Interviewer: The target is endoribonuclease YbeY from Deinococcus geothermalis: MIDLIARKTPPPGLRPALRAALTSAMRHFGVEDREVTVVLVGDRTIRALKREHWGEDAPTDVLSFPTWEPGDPFMPPHLGDIIISLDTAGRQAAARGHSLTREVALLASHGLTHLVGHDHPHAEGLGFEEGATGPEWQVFHDAWEAARLALPPEA

The starting minibinder is: NEESEEGEGEEFELTGEDVEVVEEALRDMGYPDRMTYIMLIYLLQTMRSKELRELFEKLKAARKAKQ

Predicted structure:
Amino acid sequence: MIDLIARKTPPPGLRPALRAALTSAMRHFGVEDREVTVVLVGDRTIRALKREHWGEDAPTDVLSFPTWEPGDPFMPPHLGDIIISLDTAGRQAAARGHSLTREVALLASHGLTHLVGHDHPHAEGLGFEEGATGPEWQVFHDAWEAARLALPPEA
Amino acid sequence: NEESEEGEGEEFELTGEDVEVVEEALRDMGYPDRMTYIMLIYLLQTMRSKELRELFEKLKAARKAKQ
Repeated sequence: MIDLIARKTPPPGLRPALRAALTSAMRHFGVEDREVTVVLVGDRTIRALKREHWGEDAPTDVLSFPTWEPGDPFMPPHLGDIIISLDTAGRQAAARGHSLTREVALLASHGLTHLVGHDHPHAEGLGFEEGATGPEWQVFHDAWEAARLALPPEA
Repeated sequence: NEESEEGEGEEFELTGEDVEVVEEALRDMGYPDRMTYIMLIYLLQTMRSKELRELFEKLKAARKAKQ
């Protein structure tokens, strides 16, 4: 189950597309029966949350707040929260030449992969640039592939 | 009529001052600082934007009254 909260209004069609993409990624991980919360916000909100939690006052595209720690033998019913800035996602989508909906699905699949207990070496942005390779990054790419395949075709 | 305003009632953006007043309120109650982001995310999930704005204004007013 996906609880989707829009504190910044997305364009028409984004919500159902995001639900489909993230459901596909959850199925990929075998966690479709769990709960995930996604909160769509602006840059001001996500910067405030990042500063409070990590002590950094810098723009970011996605934050993940898992409910469990690596090594915990029991995965809880609610996996955690994924916070996405539509402002930053919009700029990244424009720079990458694809839709906002596609970018938000990418960020959500990345956040979900963190919630299910994976991590990666530090890299700029989401690590879809050169240098983001190896098994730690591959699990993130596989989750995105599952999400991407559930997205509607772009016009 | 509330349904026609549901989109406007949903939009909300935290400010730095909103975060500060929640942090201070929780600290005064004896909670650790990590409780601040947990509470902020909970509020963003559960409250309508009008209620959120009213809450933060009350907290800001209470902060000033202590001066």

Designer: Every structure and binding effect discussed here is computed, and none is measured.

Interviewer: The first design makes the swaps E13Q and L43Q. Binder loop residue E13 lies against target R44 and hydrogen-bonds to its backbone, while L43, in binder helix 3, grazes target R7. Does the pair gain affinity?

Designer: No, predicted affinity falls sharply, and no reliable bound arrangement emerges. Losing a negative charge beside an arginine could hurt, as could making a helix position polar, but the effects can't be separated. The start remains the parent, the best design so far.

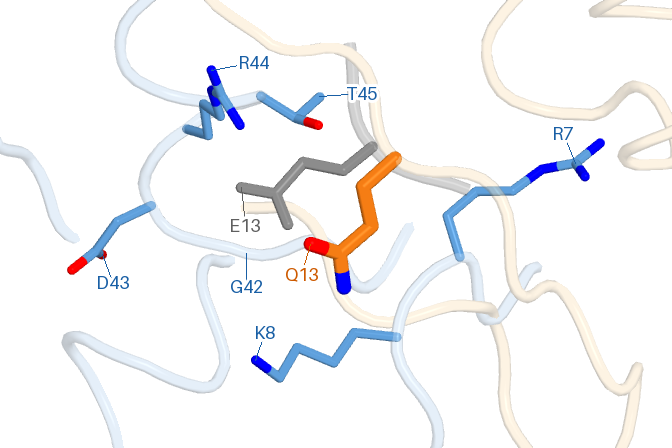
E13Q overlaid on the parent's pose near target G42, R44 and T45, with the old side chain gray, the new one orange and target residues blue. Each close-up shows one of several predicted models, with close polar atoms joined by dashes; some don't hold up in repeat predictions, and the text doesn't count them.

Interviewer: In binder helix 2, E23 sits near the like charge of target E52. In helix 4, S49 hydrogen-bonds to target R7. If the parent acquires E23R and S49A, which way does binding move?

Designer: Upward, the prediction says. R23 forms a salt bridge with target E52, A49 only brushes target R7, and binder I41 picks up target L49. Turning repulsion into attraction is the likeliest reason, though neither swap appears alone. Both carry forward.

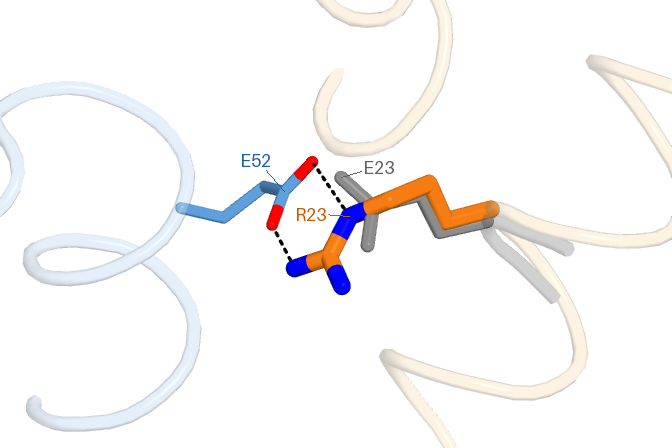
E23R beside target E52.

Interviewer: Binder L44, in helix 3, hydrogen-bonds through its backbone to target R7. Would an L44N design outcompete the parent?

Designer: No, it is expected to lose badly, and it has no dependable placement on the target. Asparagine offers the same backbone, so the trouble probably lies in putting a polar amide where a hydrophobic side chain belongs.

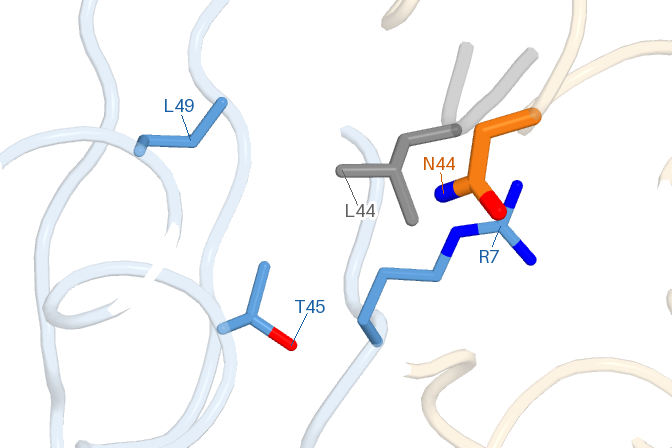
L44N with target R7, T45 and L49.

Interviewer: E10, in binder helix 1, bonds through its backbone to target R7 and forms a salt bridge with target R15. Q45, in helix 3, touches target T37 and hydrogen-bonds to D81. Say whether E10W with Q45K raises binding.

Designer: It does in the prediction, and both swaps join the parent. W10 gives up the salt bridge, keeps the backbone bond and rests against target I5 and R7. K45 contacts target I5, T37 and D81, forming a salt bridge with the aspartate. Binder L43 and L44 also gain contacts with target R7, while E11 loses its packing there. Aromatic packing and charge pairing may both contribute.

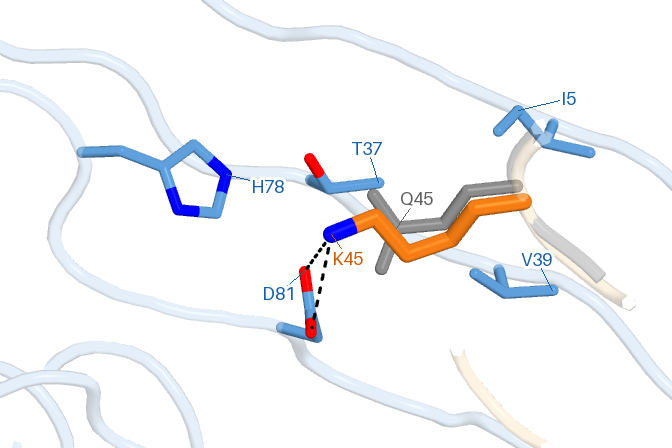
Q45K among target I5, T37, V39, H78 and D81.

Interviewer: Binder loop residue F12 shares a backbone-to-backbone hydrogen bond with target R7, and G30, in another loop, has no steady target contact. Could F12E with G30N cost the binder some grip?

Designer: Yes, the modelled grip loosens greatly. E12 only skims target R7 and T45, the backbone bond disappears, and binder W10 loses target I5. Phenylalanine may hold the loop in position, though replacing a flexible glycine could also disturb the fold.

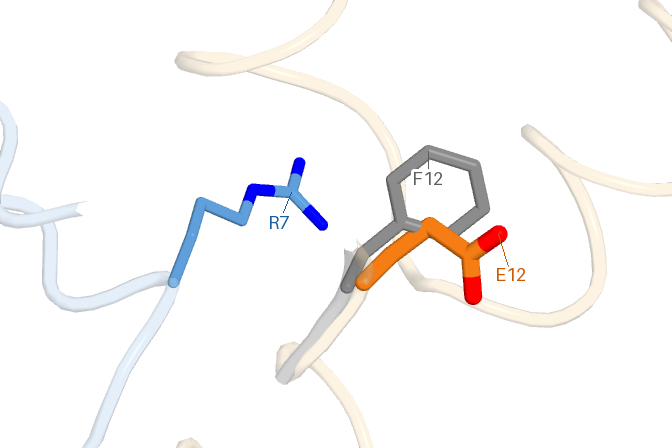
F12E next to target R7.

Interviewer: Binder loop residue L14 nestles against target T45 and L49, with its backbone bonded to T45. E6, in helix 1, makes no lasting contact. How would you describe the impact of E6Y with L14S?

Designer: Strongly negative for predicted binding. S14 has only a glancing contact with target R44, as Y6 does with target A6 and R7. Serine is probably too small and polar to replace leucine, although the tyrosine may share the blame.

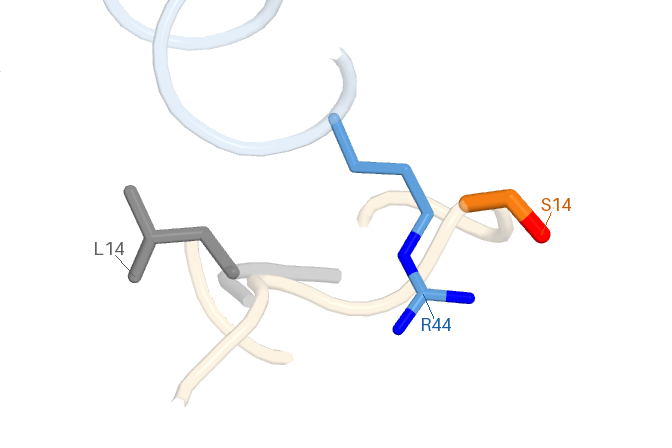
L14S near target R44, with the parent overlaid on the new pose.

Interviewer: Y37, in binder helix 3, touches target E52, H53 and F65 and hydrogen-bonds to H53. Is Y37I a gain-of-affinity swap?

Designer: Yes, computed affinity improves greatly, and this becomes the parent. I37 loses the hydrogen bond but keeps those neighbours and adds target L49. Binder L44 also reaches L49, while I41 lets go of it. A compact, branched hydrocarbon seems to fit this largely hydrophobic patch better than a long phenol.

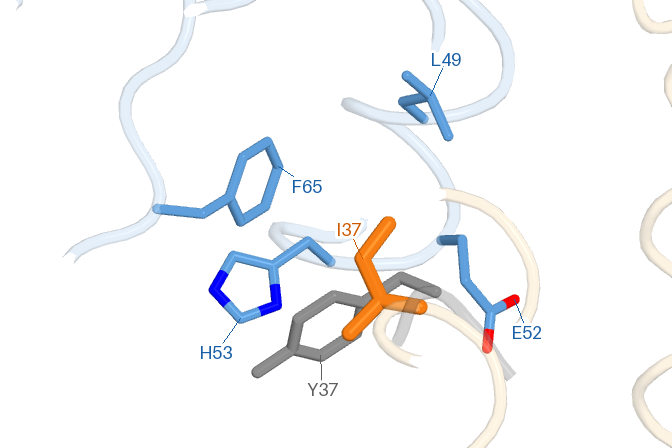
Y37I among target L49, E52, H53 and F65.

Interviewer: Binder L44 now lies against target R7 and L49. Suppose the parent takes on L44F. Where does binding go?

Designer: Far downward, by prediction. F44 keeps its contacts with target R7 and reaches V41 and T45, but loses L49. Binder L43 also loses its backbone bond to R7. Being hydrophobic apparently isn't enough here, and the ring may be the wrong shape.

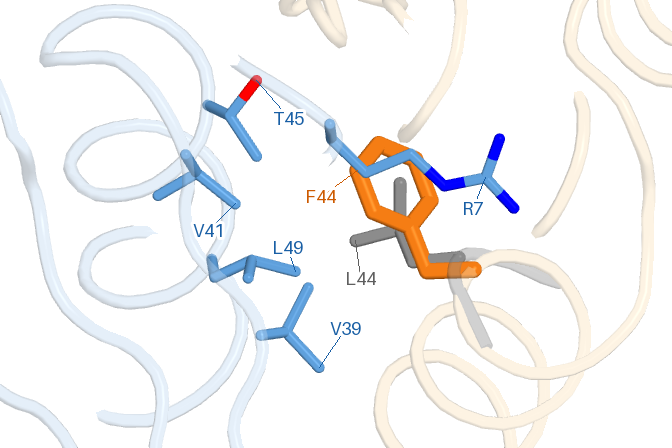
L44F with target R7, V39, V41, T45 and L49.

Interviewer: Binder W10 leans on target I5 and R7, and T36, in helix 3, on target E52. Would a design with W10E and T36L beat the parent to the target?

Designer: No, it is predicted to lose. L36 still touches target E52. E10 keeps the backbone bond to target R7 and engages A6 and R15, but the tryptophan's packing goes, along with R7 contacts from binder L43 and L44. The new polar bonds probably don't repay those losses, though T36L may matter too.

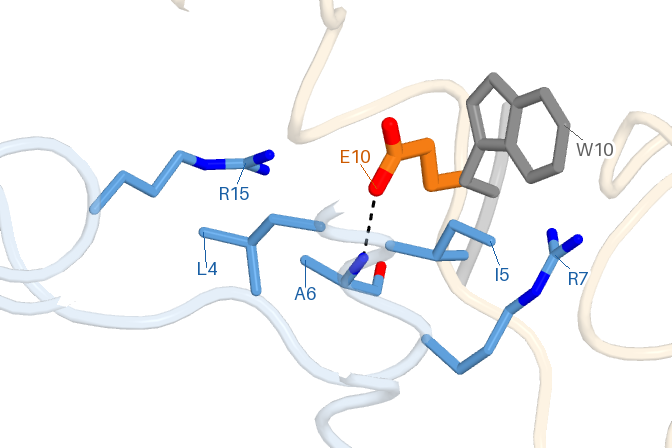
W10E beside target I5, A6, R7 and R15.

Interviewer: Next come L44K and L52M. Binder L44 sits against target R7 and L49, while L52, in helix 4, hardly reaches R7. Tell me whether these raise binding.

Designer: They don't; they lower predicted binding steeply, leaving no trustworthy bound structure. Lysine would bring positive charge close to target R7 and into a hydrophobic contact. That is a plausible cause, but the methionine's share is unknown.

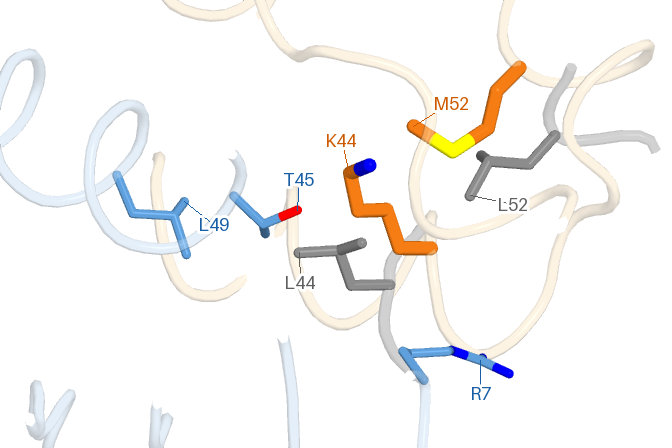
L44K and L52M with target R7, T45 and L49.

Interviewer: Binder T36 touches target E52, and binder I37 fits among target L49, E52, H53 and F65. Might T36N with I37W weaken the binder's hold?

Designer: Yes, the computed hold is much weaker, and the binder can't be placed with confidence. Tryptophan may be too bulky, which would agree with isoleucine outperforming tyrosine. Asparagine is also a poor helix former and could add to the damage.

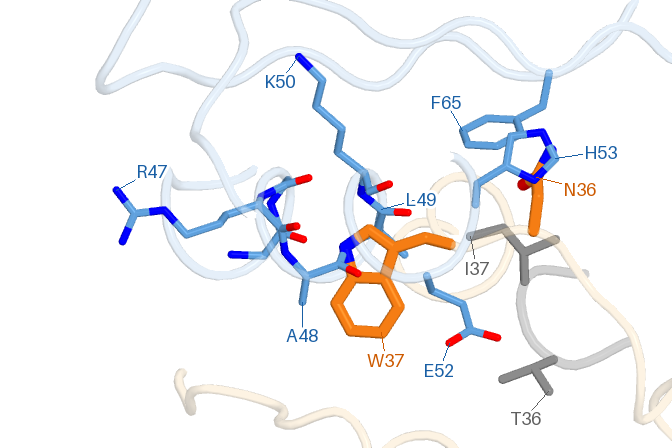
I37W and T36N overlaid on the parent's pose, near target L49, E52, H53 and F65.

Interviewer: What impact does L44E have, replacing the binder leucine that meets target R7 and L49?

Designer: A heavily negative one in the prediction, with no convincing docked arrangement. Glutamate could in principle pair with the arginine, but burying a charge beside target L49 probably costs more. Taken together, the swaps here suggest a need for both leucine's shape and its nonpolar character.

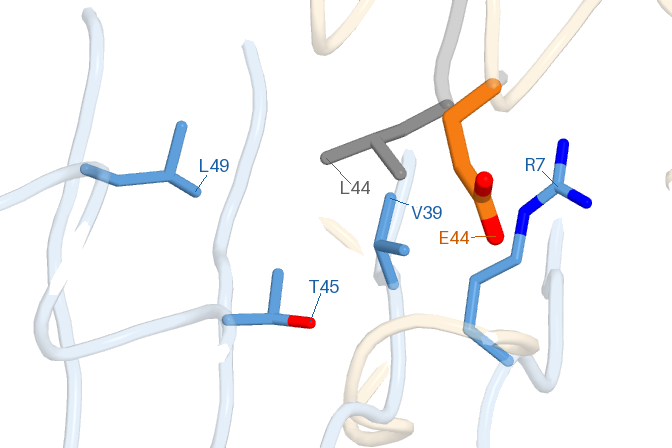
L44E overlaid on the parent's pose, with target R7, V39, T45 and L49.

Interviewer: In binder helix 3, L40 touches target L49, while K45 contacts target I5 and T37 and pairs with D81. Do L40W and K45I bring a gain in affinity?

Designer: No, expected affinity drops a long way, and the binding geometry is uncertain. Isoleucine can't form the salt bridge, and tryptophan may crowd target L49. Either could be enough.

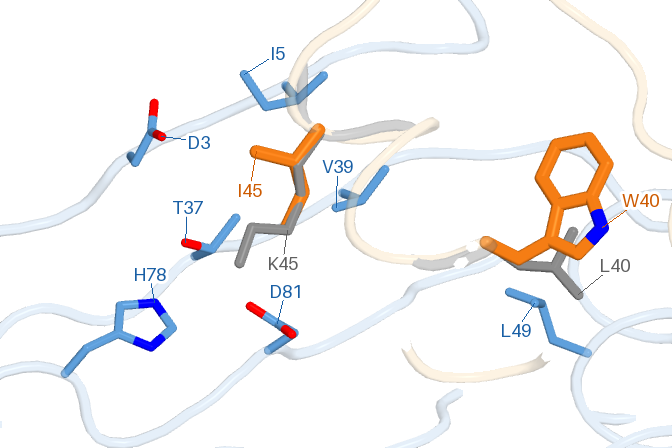
K45I and L40W with target I5, T37, L49 and D81.

Interviewer: Back in the binder loop, L14 rests on target T45 and L49, and T15 lightly brushes target R44 and A48. With L14R and T15R, which direction would binding take?

Designer: Steeply downward, as modelled, and the binder shifts on the target. R14 lies against the like charge of target R44, binder R15 finds no steady partner, and W10 loses target I5 and R7. Binder E11 gains contacts with target G42, R44 and T45, but repulsion and lost leucine packing probably outweigh them.

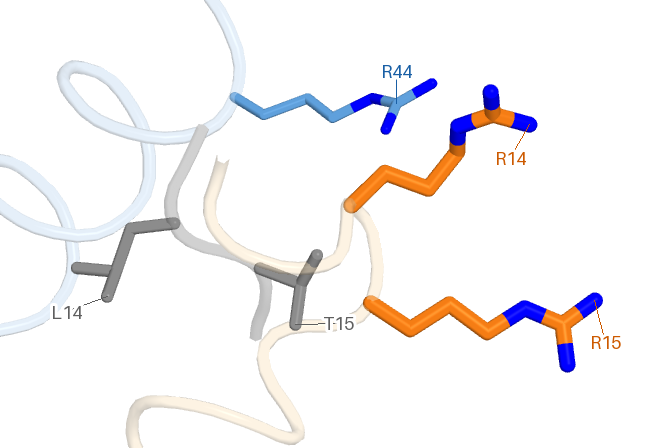
L14R and T15R near target R44, with the parent overlaid on the new pose.

Interviewer: Now W10E comes with T36F. In the parent, W10 covers target I5 and R7, and T36 meets target E52. Would this design win a competition with the parent?

Designer: No, the prediction favors the parent. E10 forms a salt bridge with target R7 and F36 touches target E52, but binder L43 and L44 again lose contacts with R7. Two setbacks sharing W10E point toward the tryptophan's value, without isolating it from the changes at position 36.

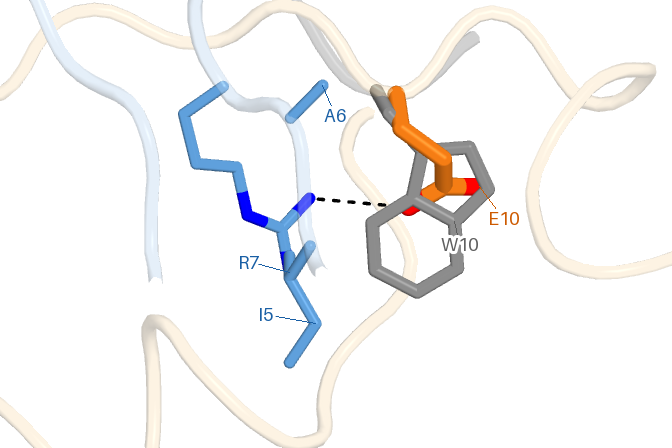
W10E alongside target I5, A6 and R7.

Interviewer: Binder L52, in helix 4, makes only faint contact with target R7. Does L52K raise binding?

Designer: It doesn't; predicted binding is far lower, with no well-defined complex. So faint a contact doesn't explain that. The leucine may support the binder's own fold, or lysine may be unwelcome near the arginine.

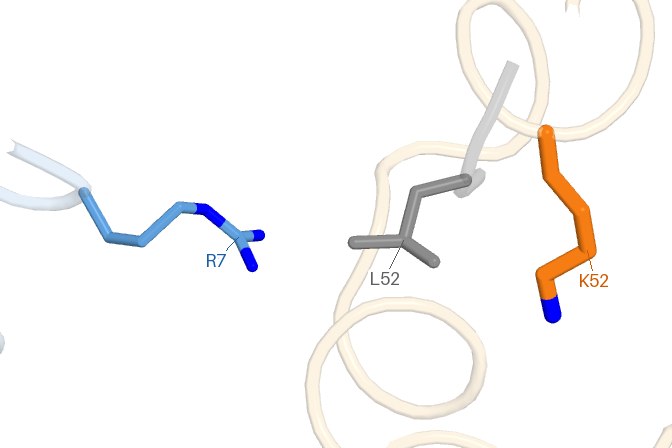
L52K near target R7.

Interviewer: Which design is best overall?

Designer: The one carrying E10W, E23R, Y37I, Q45K and S49A. It is predicted to bind far better than the start, with a confidently modelled interface: NEESEEGEGWEFELTGEDVEVVREALRDMGYPDRMTIIMLIYLLKTMRAKELRELFEKLKAARKAKQ

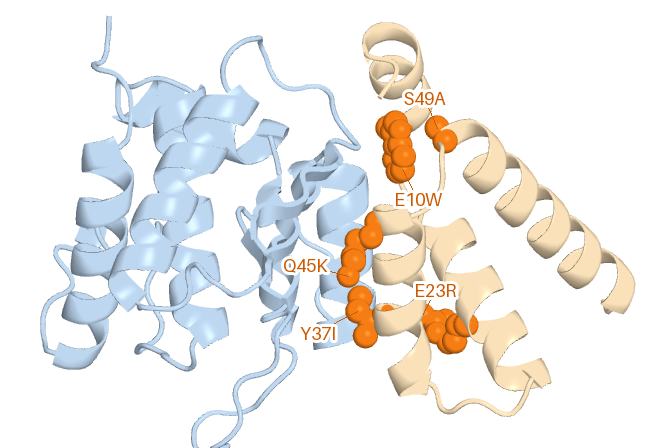
The whole final complex, with the target pale blue, the binder pale orange and side chains that differ from the start as orange spheres.

Interviewer: What does this target want from a binder?

Designer: The predictions favor moderately sized aliphatic side chains around target L49: leucines at binder positions 14, 40 and 44, and isoleucine at 37, which joins I41 against target F65. The evidence is clearest at 37 and 44, where swaps appear alone.

They also favor backbone hydrogen bonds to target R7 from binder positions 10, 12, 43, 44 and 47, with tryptophan at 10 and phenylalanine at 12. Binder E11 and E13 add hydrogen bonds to target T9 and T45, respectively. Positive charge seems to suit positions facing an acid, with binder R23 at target E52 and binder K45 at target D81, though each arrives with a second swap.

The predictions argue against polar, charged or aromatic replacements for binder L44, and against lysine at 52. Less certainly, because the swaps are paired, they disfavor tryptophan at 37 or 40, serine at 14, and arginines in the loop facing target R44.